# Mutating a minibinder against a Pseudomonadota response regulator

The target is a response regulator from Pseudomonadota.

Target sequence: MSQSIRGSKVLVVEDEVLIFMMLEDMLSDLGATVAGHATGVAEGVSLVERGGFDVAILDLNLNGTKVFPVAEALQTRGLPFLFTSGYGSAALDGRFADQTCIDKPYQVADISRALSKALSEKVDSPES

Starting minibinder: PENEARRMVVELLIEFIERFVPRGPALEEARRVAERMRERVRREGRATEEDIEELMRELKRVLRKYGLSVELLERYYRLIVEYARRESQ

Backbone model:
């Protein structure tokens, strides 16, 4: 709550257009903006390397491909992120077992809470 | 024209069910509602605003019956109406 979501720039990695539109609309309600959108792992990693965002939202179900290479790129750079999933956090890699994962159906409040948590961890805590 | 956009909205509402309704009786009941509407639209070759309103009303009733949020459906609906209008121009 004390972390500012308003004015935050969000990288979204999501391959389904309507799910992305839903997320973008929810982020707009929170006063955040989408600074980048990727639909695949290679594009996602490229956007992470470019920078220009405060936090990333990564969909675990990225067209049948695991999103974990993008998450690894974020960890390497110390950038905060969270996952979204249709099947819960139980499918997370052991390296990411403690990462926030929001299950569908999620609401604006779920996104707000997860973003606040991730932004509060922005400057430290690389996972080993 | 408008029929194309409305038929697209019907199909997108059906996709909402598959993506956002948990597996189980809620999903099964939502599918029956959706399939009846899909069959009607297919048979008549068009979708009316009344058809869409009926589908929305029925989906909300199913969601509420199983304690599921209708707010997510309403947000999705608003977005797909604009999306369908744009795609059909």
């Amino acid at each position: 709550m004390s972390q500012s979501i308003r004015g935050s720039k969000v990288l979204v990695v999501e391959d389904e257009v309507l799910i992305f539109m839903m997320l973008e609309d929810m982020l707009s309600d929170l006063g955040a903006t989408v600074a980048g959108h990727a639909t695949g792992v290679a594009e996602g990693v490229s956007l992470v390397e470019r920078g220009g965002f405060d936090v990333a939202i990564l969909d675990l179900n990225l067209n049948g491909t695991k999103v974990f290479p993008v998450a690894e790129a974020l960890q390497t750079r110390g950038l905060p992120f969270l996952f979204t999933s249709g099947y819960g956090s139980a499918a997370l890699d052991g390296r990411f077992a403690d990462q926030t994962c929001i299950d569908k159906p999620y609401q604006v409040a779920d996104i707000s809470r997860a973003l606040s948590k991730a932004l509060s961890e922005k400057v430290d805590s690389p996972e080993s | 024209p408008e029929n194309e956009a409305r038929r697209m909205v019907v199909e997108l509402l059906i996709e909402f069910i598959e993506r956002f309704v948990p597996r189980g009786p809620a999903l099964e009941e939502a599918r029956r509602v959706a399939e009846r509407m899909r069959e009607r639209v297919r048979r008549e070759g068009r979708a009316t605003e009344e058809d869409i309103e009926e589908l929305m009303r029925e989906l909300k009733r199913v969601l509420r019956k199983y304690g599921l949020s209708v707010e997510l459906l309403e947000r999705y609906y608003r977005l797909i109406v604009e999306y369908a209008r744009r795609e059909s121009q």

All structures and binding effects described here are computed, and none is measured.

## Design 1: Phe20→Trp + Tyr76→Trp

The Phe20→Trp + Tyr76→Trp variant is predicted to bind more strongly than the starting design. In the binder's first helix, Phe20 only grazes target Ile19 and Pro105, whereas Trp20 packs against both and also against Met22, Lys104 and Tyr106. In the fourth helix, Trp76 keeps the tyrosine's partners, target Leu18 and Met22, and binder Leu72 gains a contact with target Gln107.

The larger ring at position 20 plausibly bridges the target's helix and neighboring loop, although the two mutations cannot be credited separately. Both are carried forward, and this design becomes the incumbent.

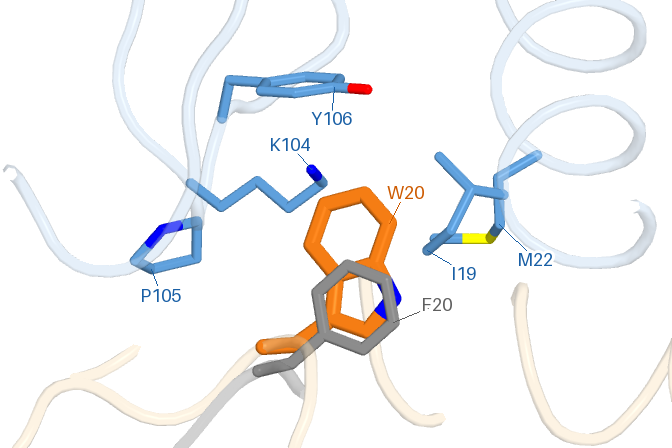
Phe20→Trp beside target Ile19, Met22, Lys104, Pro105 and Tyr106, with the old side chain in gray, the new one in orange and target residues in blue. In every panel, a dashed line is a polar contact in that particular model; the text goes by what most predictions agree on, which may be fewer bonds.

## Design 2: Arg75→Leu + Leu79→Thr

For Arg75→Leu + Leu79→Thr, the prediction is much weaker binding than the incumbent's. Arg75, in the fourth helix, does two jobs: it packs against target Met22 and Met26 and forms salt bridges with Asp25 and Asp29. Leucine preserves only the packing. One turn along, the smaller Thr79 keeps target Met21 and picks up Leu18, but gives up Met22 and Asp25. Lost charge pairing and reduced nonpolar cover probably both count.

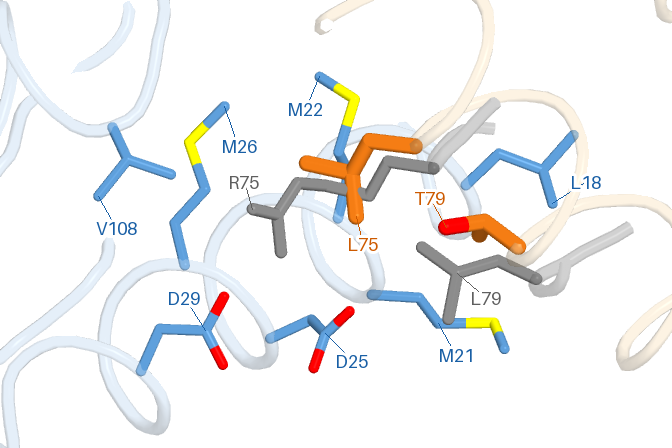
Arg75→Leu + Leu79→Thr with target Leu18, Met21, Met22, Asp25, Met26 and Asp29.

## Design 3: Trp20→Asp + Arg86→Val

Carrying Trp20→Asp + Arg86→Val, the binder is expected to bind far less readily. Of the tryptophan's partners on the target, Asp20 retains only Pro105. Binder position 86, late in the fourth helix, makes no lasting contact as either residue. The likelier cause is therefore the short, charged aspartate, which is poorly suited to covering a largely nonpolar surface.

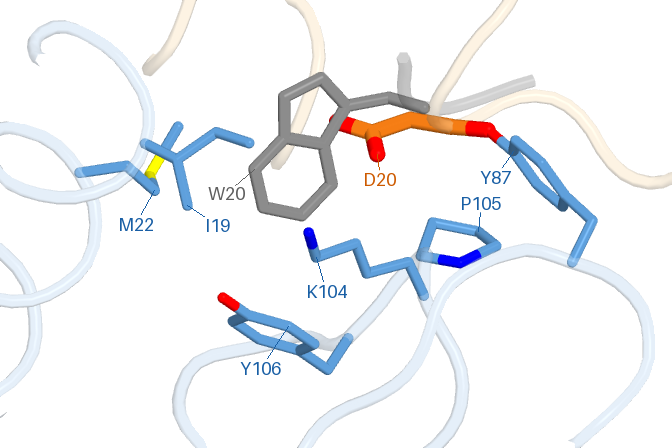
Trp20→Asp with target Ile19, Met22, Lys104, Pro105 and Tyr106.

## Design 4: Glu18→Asp + Arg86→Lys

Introduce Glu18→Asp + Arg86→Lys, and the modelled binder performs about as well as the incumbent. In the first helix, Glu18 merely brushes target Tyr87, and Asp18 makes no steady contact. Lys86 stays clear of the target, as the arginine does, while binder Pro22 gains a contact with Tyr87. Both mutations conserve charge at the margin of the interface, which may explain their small effect. Neither is kept.

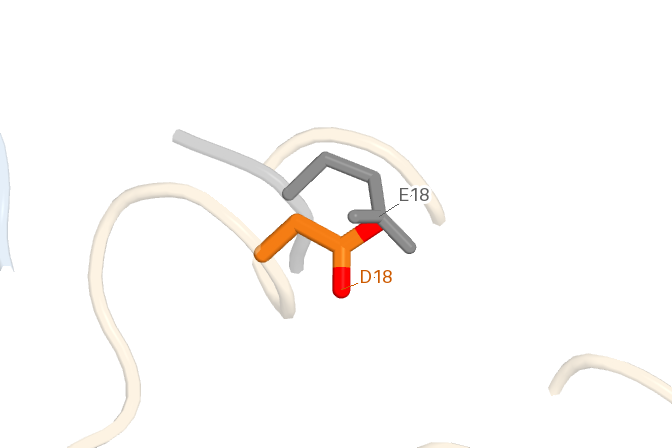
Glu18→Asp, with no target residue near enough to be drawn.

## Design 5: Trp20→Tyr + Ser69→Pro + Trp76→Tyr

With Trp20→Tyr + Ser69→Pro + Trp76→Tyr, predicted affinity falls. Tyr20 is aromatic, yet it packs only against target Pro105, and Tyr76 meets the same Leu18 and Met22 as the tryptophan. In the loop before the fourth helix, Pro69 rests on target Gln107, which the serine hardly reaches, and binder Arg19 gains a contact with target Ile19. These additions apparently cannot offset the losses, which suggests that ring size matters at position 20.

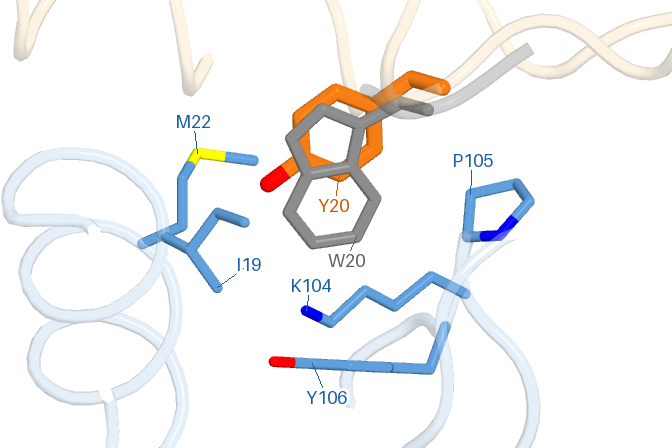
Trp20→Tyr with target Ile19, Met22, Lys104, Pro105 and Tyr106.

## Design 6: Glu18→Asp + Leu79→Phe

The Glu18→Asp + Leu79→Phe variant is computed to bind far more weakly than the incumbent. No reliable binding arrangement emerges, so its contacts are unknown. Because Asp18 is tolerated in design 4, suspicion falls on Phe79. Leucine at this position fits against target Met21, Met22 and Asp25, and a larger, rigid ring may not suit that space.

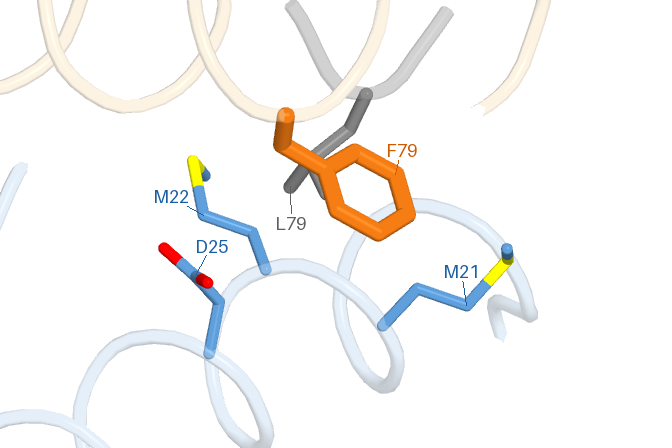
Leu79→Phe with target Met21, Met22 and Asp25.

## Design 7: Arg23→Pro + Ser69→Pro + Leu79→Arg

For Arg23→Pro + Ser69→Pro + Leu79→Arg, the outlook is much poorer binding. The model cannot place this binder with confidence. The prolines constrain two binder loops at positions with little or no target contact. Arg79 might in principle pair with target Asp25, but it also puts a charge where leucine covers two methionines. Either the loop changes or that charge could be responsible.

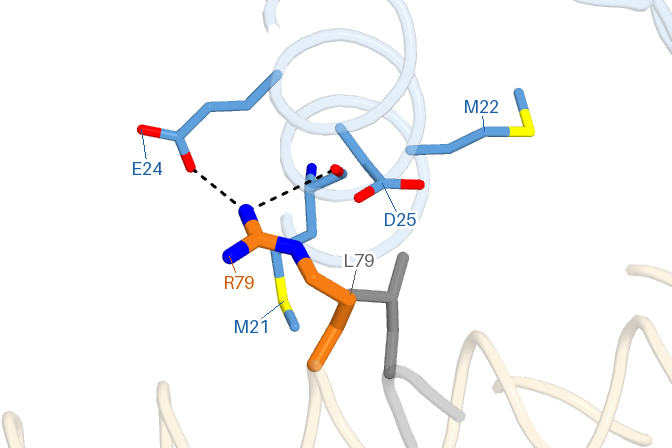
Leu79→Arg with target Met21, Met22, Glu24 and Asp25.

## Design 8: Ser69→Asn + Arg78→Lys

Bearing Ser69→Asn + Arg78→Lys, the binder is predicted to engage the target much less readily. Asn69 skims target Gln107 just as the serine does. In the fourth helix, Arg78 forms a salt bridge with target Asp25, but Lys78 holds no steady contact. Positive charge alone seems insufficient here, perhaps because arginine's longer reach and broad guanidinium group are needed to meet the carboxylate.

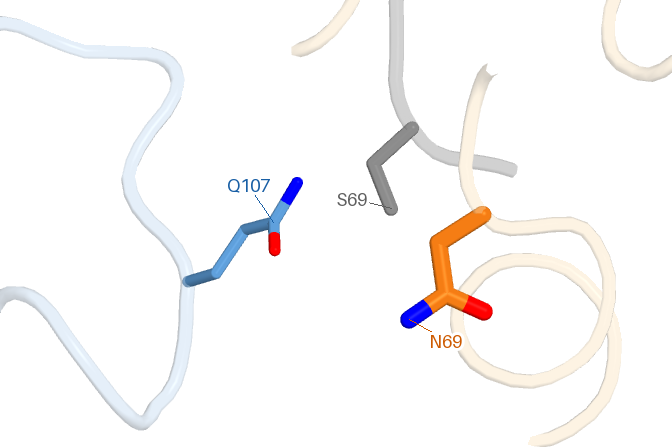
Ser69→Asn beside target Gln107.

## Design 9: Arg23→Leu + Arg78→Asp

Substitute Arg23→Leu + Arg78→Asp, and the result is a far weaker binder in the model. Leu23 gives the binder's loop a new contact with target Tyr87. Asp78, however, forfeits the salt bridge and brings a like charge toward target Asp25. Other contacts slip as well: binder Arg75 leaves target Met26, Leu79 leaves Asp25, and Leu72 leaves Gln107. As in design 8, a large decline accompanies the loss of Arg78.

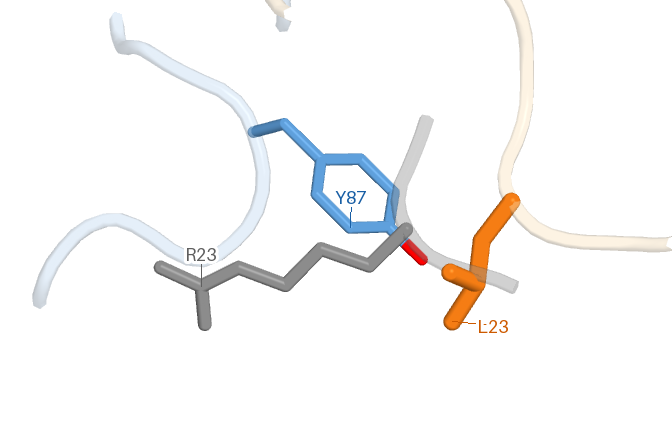
Arg23→Leu beside target Tyr87.

## Design 10: Arg75→His + Arg78→Pro + Ile80→Gln

With Arg75→His + Arg78→Pro + Ile80→Gln, computed affinity drops sharply. There is no trustworthy model of the complex, but each mutation has a plausible cost. Histidine is shorter than arginine and mostly uncharged, a poor partner for target Asp25 and Asp29. Proline removes the other arginine and tends to break helices. Glutamine puts a polar group where Ile80 packs against target Leu18.

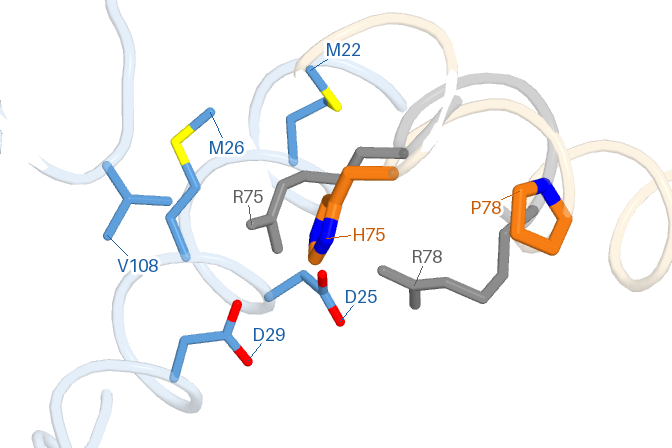
Arg75→His + Arg78→Pro, laid onto the earlier design's pose, with target Met22, Asp25, Met26 and Asp29.

## Design 11: Glu18→Gln + Pro22→Lys + Glu71→Pro

The Glu18→Gln + Pro22→Lys + Glu71→Pro variant is expected to bind much more weakly than the incumbent. Its placement on the target is unresolved. In the incumbent, binder Pro22 sits in a loop against target Pro105, while Glu18 and Glu71 only graze target Tyr87 and Gln107. Removing a loop proline and inserting one into the fourth helix may disturb the backbone, but the contacts do not establish a cause.

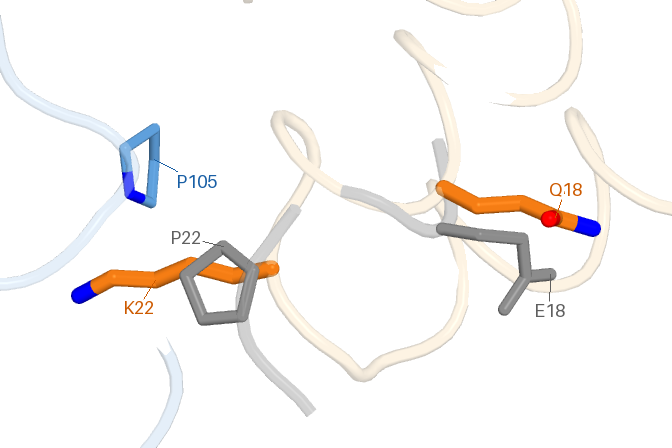
Pro22→Lys + Glu18→Gln with target Pro105.

## Design 12: Glu18→Met + Arg78→Pro + Ile80→Tyr

For Glu18→Met + Arg78→Pro + Ile80→Tyr, the calculation points to far worse binding. It yields no dependable bound structure. Pro78 again removes the arginine that pairs with target Asp25 and may kink the helix, while Tyr80 could crowd target Leu18. Met18 replaces a peripheral binder residue. Their individual effects cannot be separated.

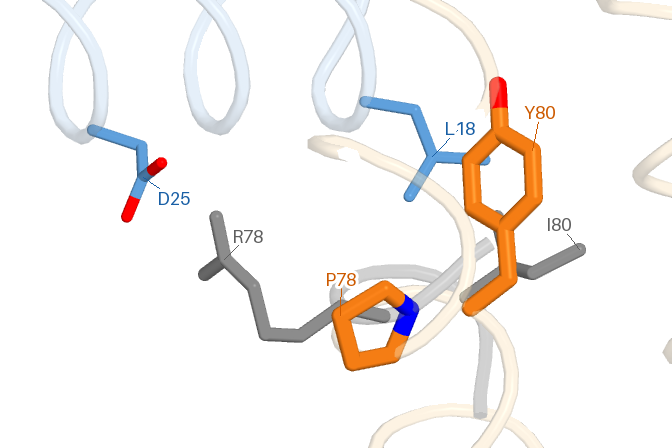
Ile80→Tyr + Arg78→Pro, laid onto the earlier design's pose, with target Leu18 and Asp25.

## Design 13: Leu12→Phe + Arg19→Met + Arg23→Trp

Given Leu12→Phe + Arg19→Met + Arg23→Trp, the binder is predicted to bind more readily. In the first helix, Phe12 packs against target Leu18, as the leucine does. Met19 gives up the arginine's salt bridge with target Glu16 and instead packs against Glu16 and Ile19. Trp23, like the loop arginine it replaces, makes no persistent contact.

More nonpolar packing along the first helix may outweigh the lost ion pair, though no single mutation is isolated. All three are carried forward in the new incumbent.

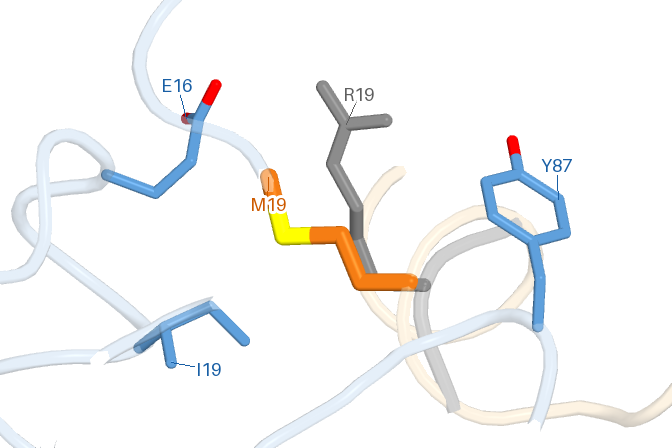
Arg19→Met with target Glu16, Ile19 and Tyr87.

## Design 14: Ala5→Glu + Trp20→Met

Bring in Ala5→Glu + Trp20→Met, and the modelled binder becomes much weaker than the new incumbent. Binder position 5, early in the first helix, stays off the target. Met20 keeps target Met22, Lys104 and Pro105 but loses Ile19 and Tyr106. Binder Leu72 also trades target Tyr106 and Gln107 for Met22. A flexible nonpolar chain seems unable to span the surface that the flat indole covers.

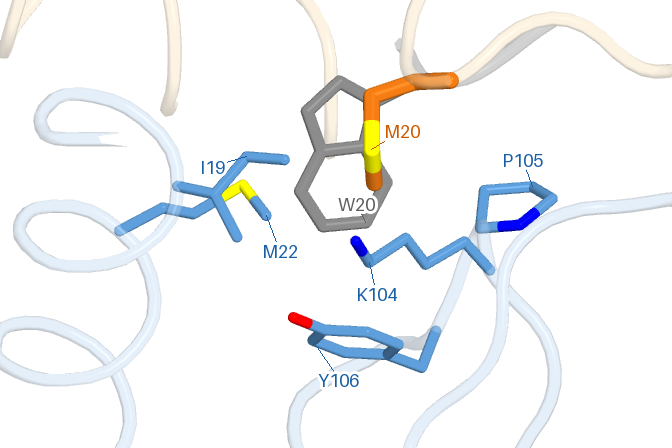
Trp20→Met with target Ile19, Met22, Lys104, Pro105 and Tyr106.

## Design 15: Trp20→Glu + Leu72→Glu + Trp76→Tyr

With Trp20→Glu + Leu72→Glu + Trp76→Tyr, predicted affinity falls steeply. No convincing complex is obtained. In the incumbent, Trp20 and Leu72 both lie against target Pro105 and Tyr106, so two carboxylates there would probably be costly to bury. Tyr76 is a less likely cause, since it packs against target Leu18 and Met22 in earlier designs.

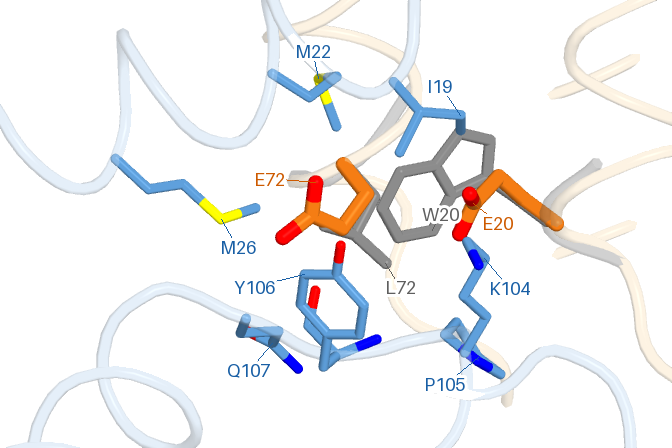
Trp20→Glu + Leu72→Glu, laid onto the earlier design's pose, with target Ile19, Met22 and Lys104 through Gln107.

## Design 16: Phe12→Lys + Glu71→Asp + Tyr83→Trp

The Phe12→Lys + Glu71→Asp + Tyr83→Trp variant has much weaker computed binding than the incumbent. Lys12 still reaches target Leu18 but brings a charge to that nonpolar side chain. Asp71 loses a marginal contact with target Gln107. In the fourth helix, Trp83 retains target Leu18 and Met21 but loses Val17, so the larger ring gains no new partner. These modest contact changes only partly explain so large a decline.

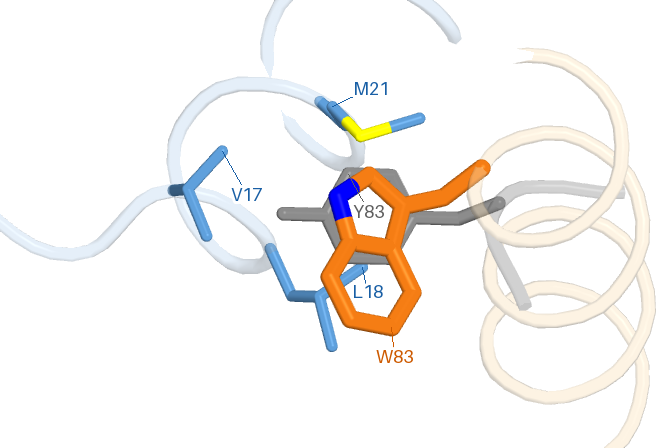
Tyr83→Trp with target Val17, Leu18 and Met21.

## Design 17: Trp20→Phe + Arg75→Gln

For Trp20→Phe + Arg75→Gln, the forecast is far weaker binding. The binder's position cannot be assigned with confidence. Phe20 restores the ring that hardly reaches the target in the starting design, and neutral Gln75 cannot form salt bridges with target Asp25 and Asp29. The pair probably weakens two separate anchors at once.

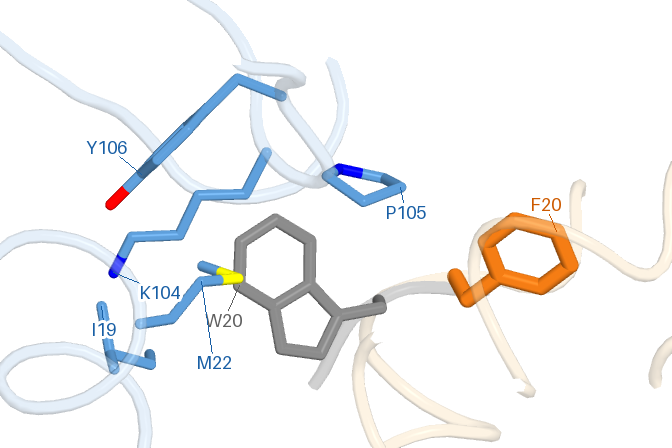
Trp20→Phe with target Ile19, Met22, Lys104, Pro105 and Tyr106.

## Design 18: Phe12→Gln + Arg75→Val

Carrying Phe12→Gln + Arg75→Val, the binder is expected to bind much less readily. Gln12 still meets target Leu18, but with a smaller, polar side chain. The short Val75 keeps only target Met22, losing Met26 and both salt bridges, and binder Leu79 loses target Asp25. Every replacement tried for Arg75 accompanies a large decline, although none is tested alone.

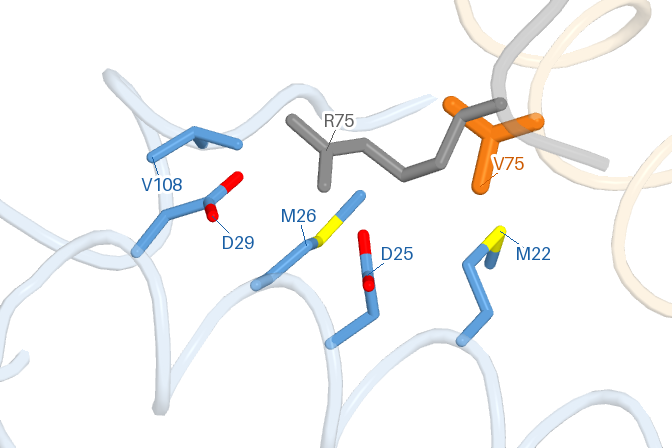
Arg75→Val with target Met22, Asp25, Met26, Asp29 and Val108.

## What the target wants from a binder

The best design is design 13, which combines Leu12→Phe, Arg19→Met, Phe20→Trp, Arg23→Trp and Tyr76→Trp. It is predicted to bind far better than the starting design, with a confidently modelled interface.

Final minibinder: PENEARRMVVEFLIEFIEMWVPWGPALEEARRVAERMRERVRREGRATEEDIEELMRELKRVLRKYGLSVELLERWYRLIVEYARRESQ

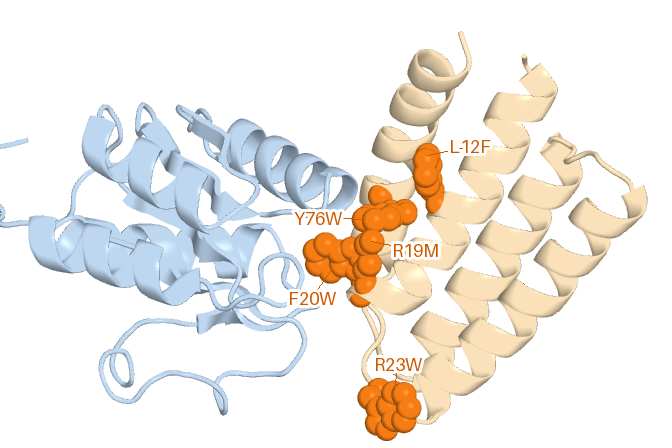
The final complex, with the target in pale blue, the binder in pale orange and side chains that differ from the start as orange spheres.

The predictions favor broad nonpolar cover of the target's helix and adjacent loop. Tryptophan at binder position 20 spans target Ile19, Met22 and Lys104 through Tyr106, with binder Pro22 and Leu72 also resting on that loop. Binder Phe12, Trp76, Ile80 and Tyr83 gather around target Leu18, a medium-sized leucine at 79 covers Met21 and Met22, and binder Met19 lies against target Glu16 and Ile19.

Beside this patch, they favor arginine at binder positions 75 and 78, the first pairing with target Asp25 and Asp29 and the second with Asp25. Even lysine appears inadequate at 78, whereas the salt bridge to target Glu16 seems dispensable.

The predictions disfavor smaller side chains at binder position 20, charged or polar replacements at 12, 72, 79 and 80, added bulk at 79, 80 and 83, and proline within the fourth helix. Because the mutations come in combinations, these preferences are inferences, best supported where the pattern recurs, at positions 20, 75, 78 and 79.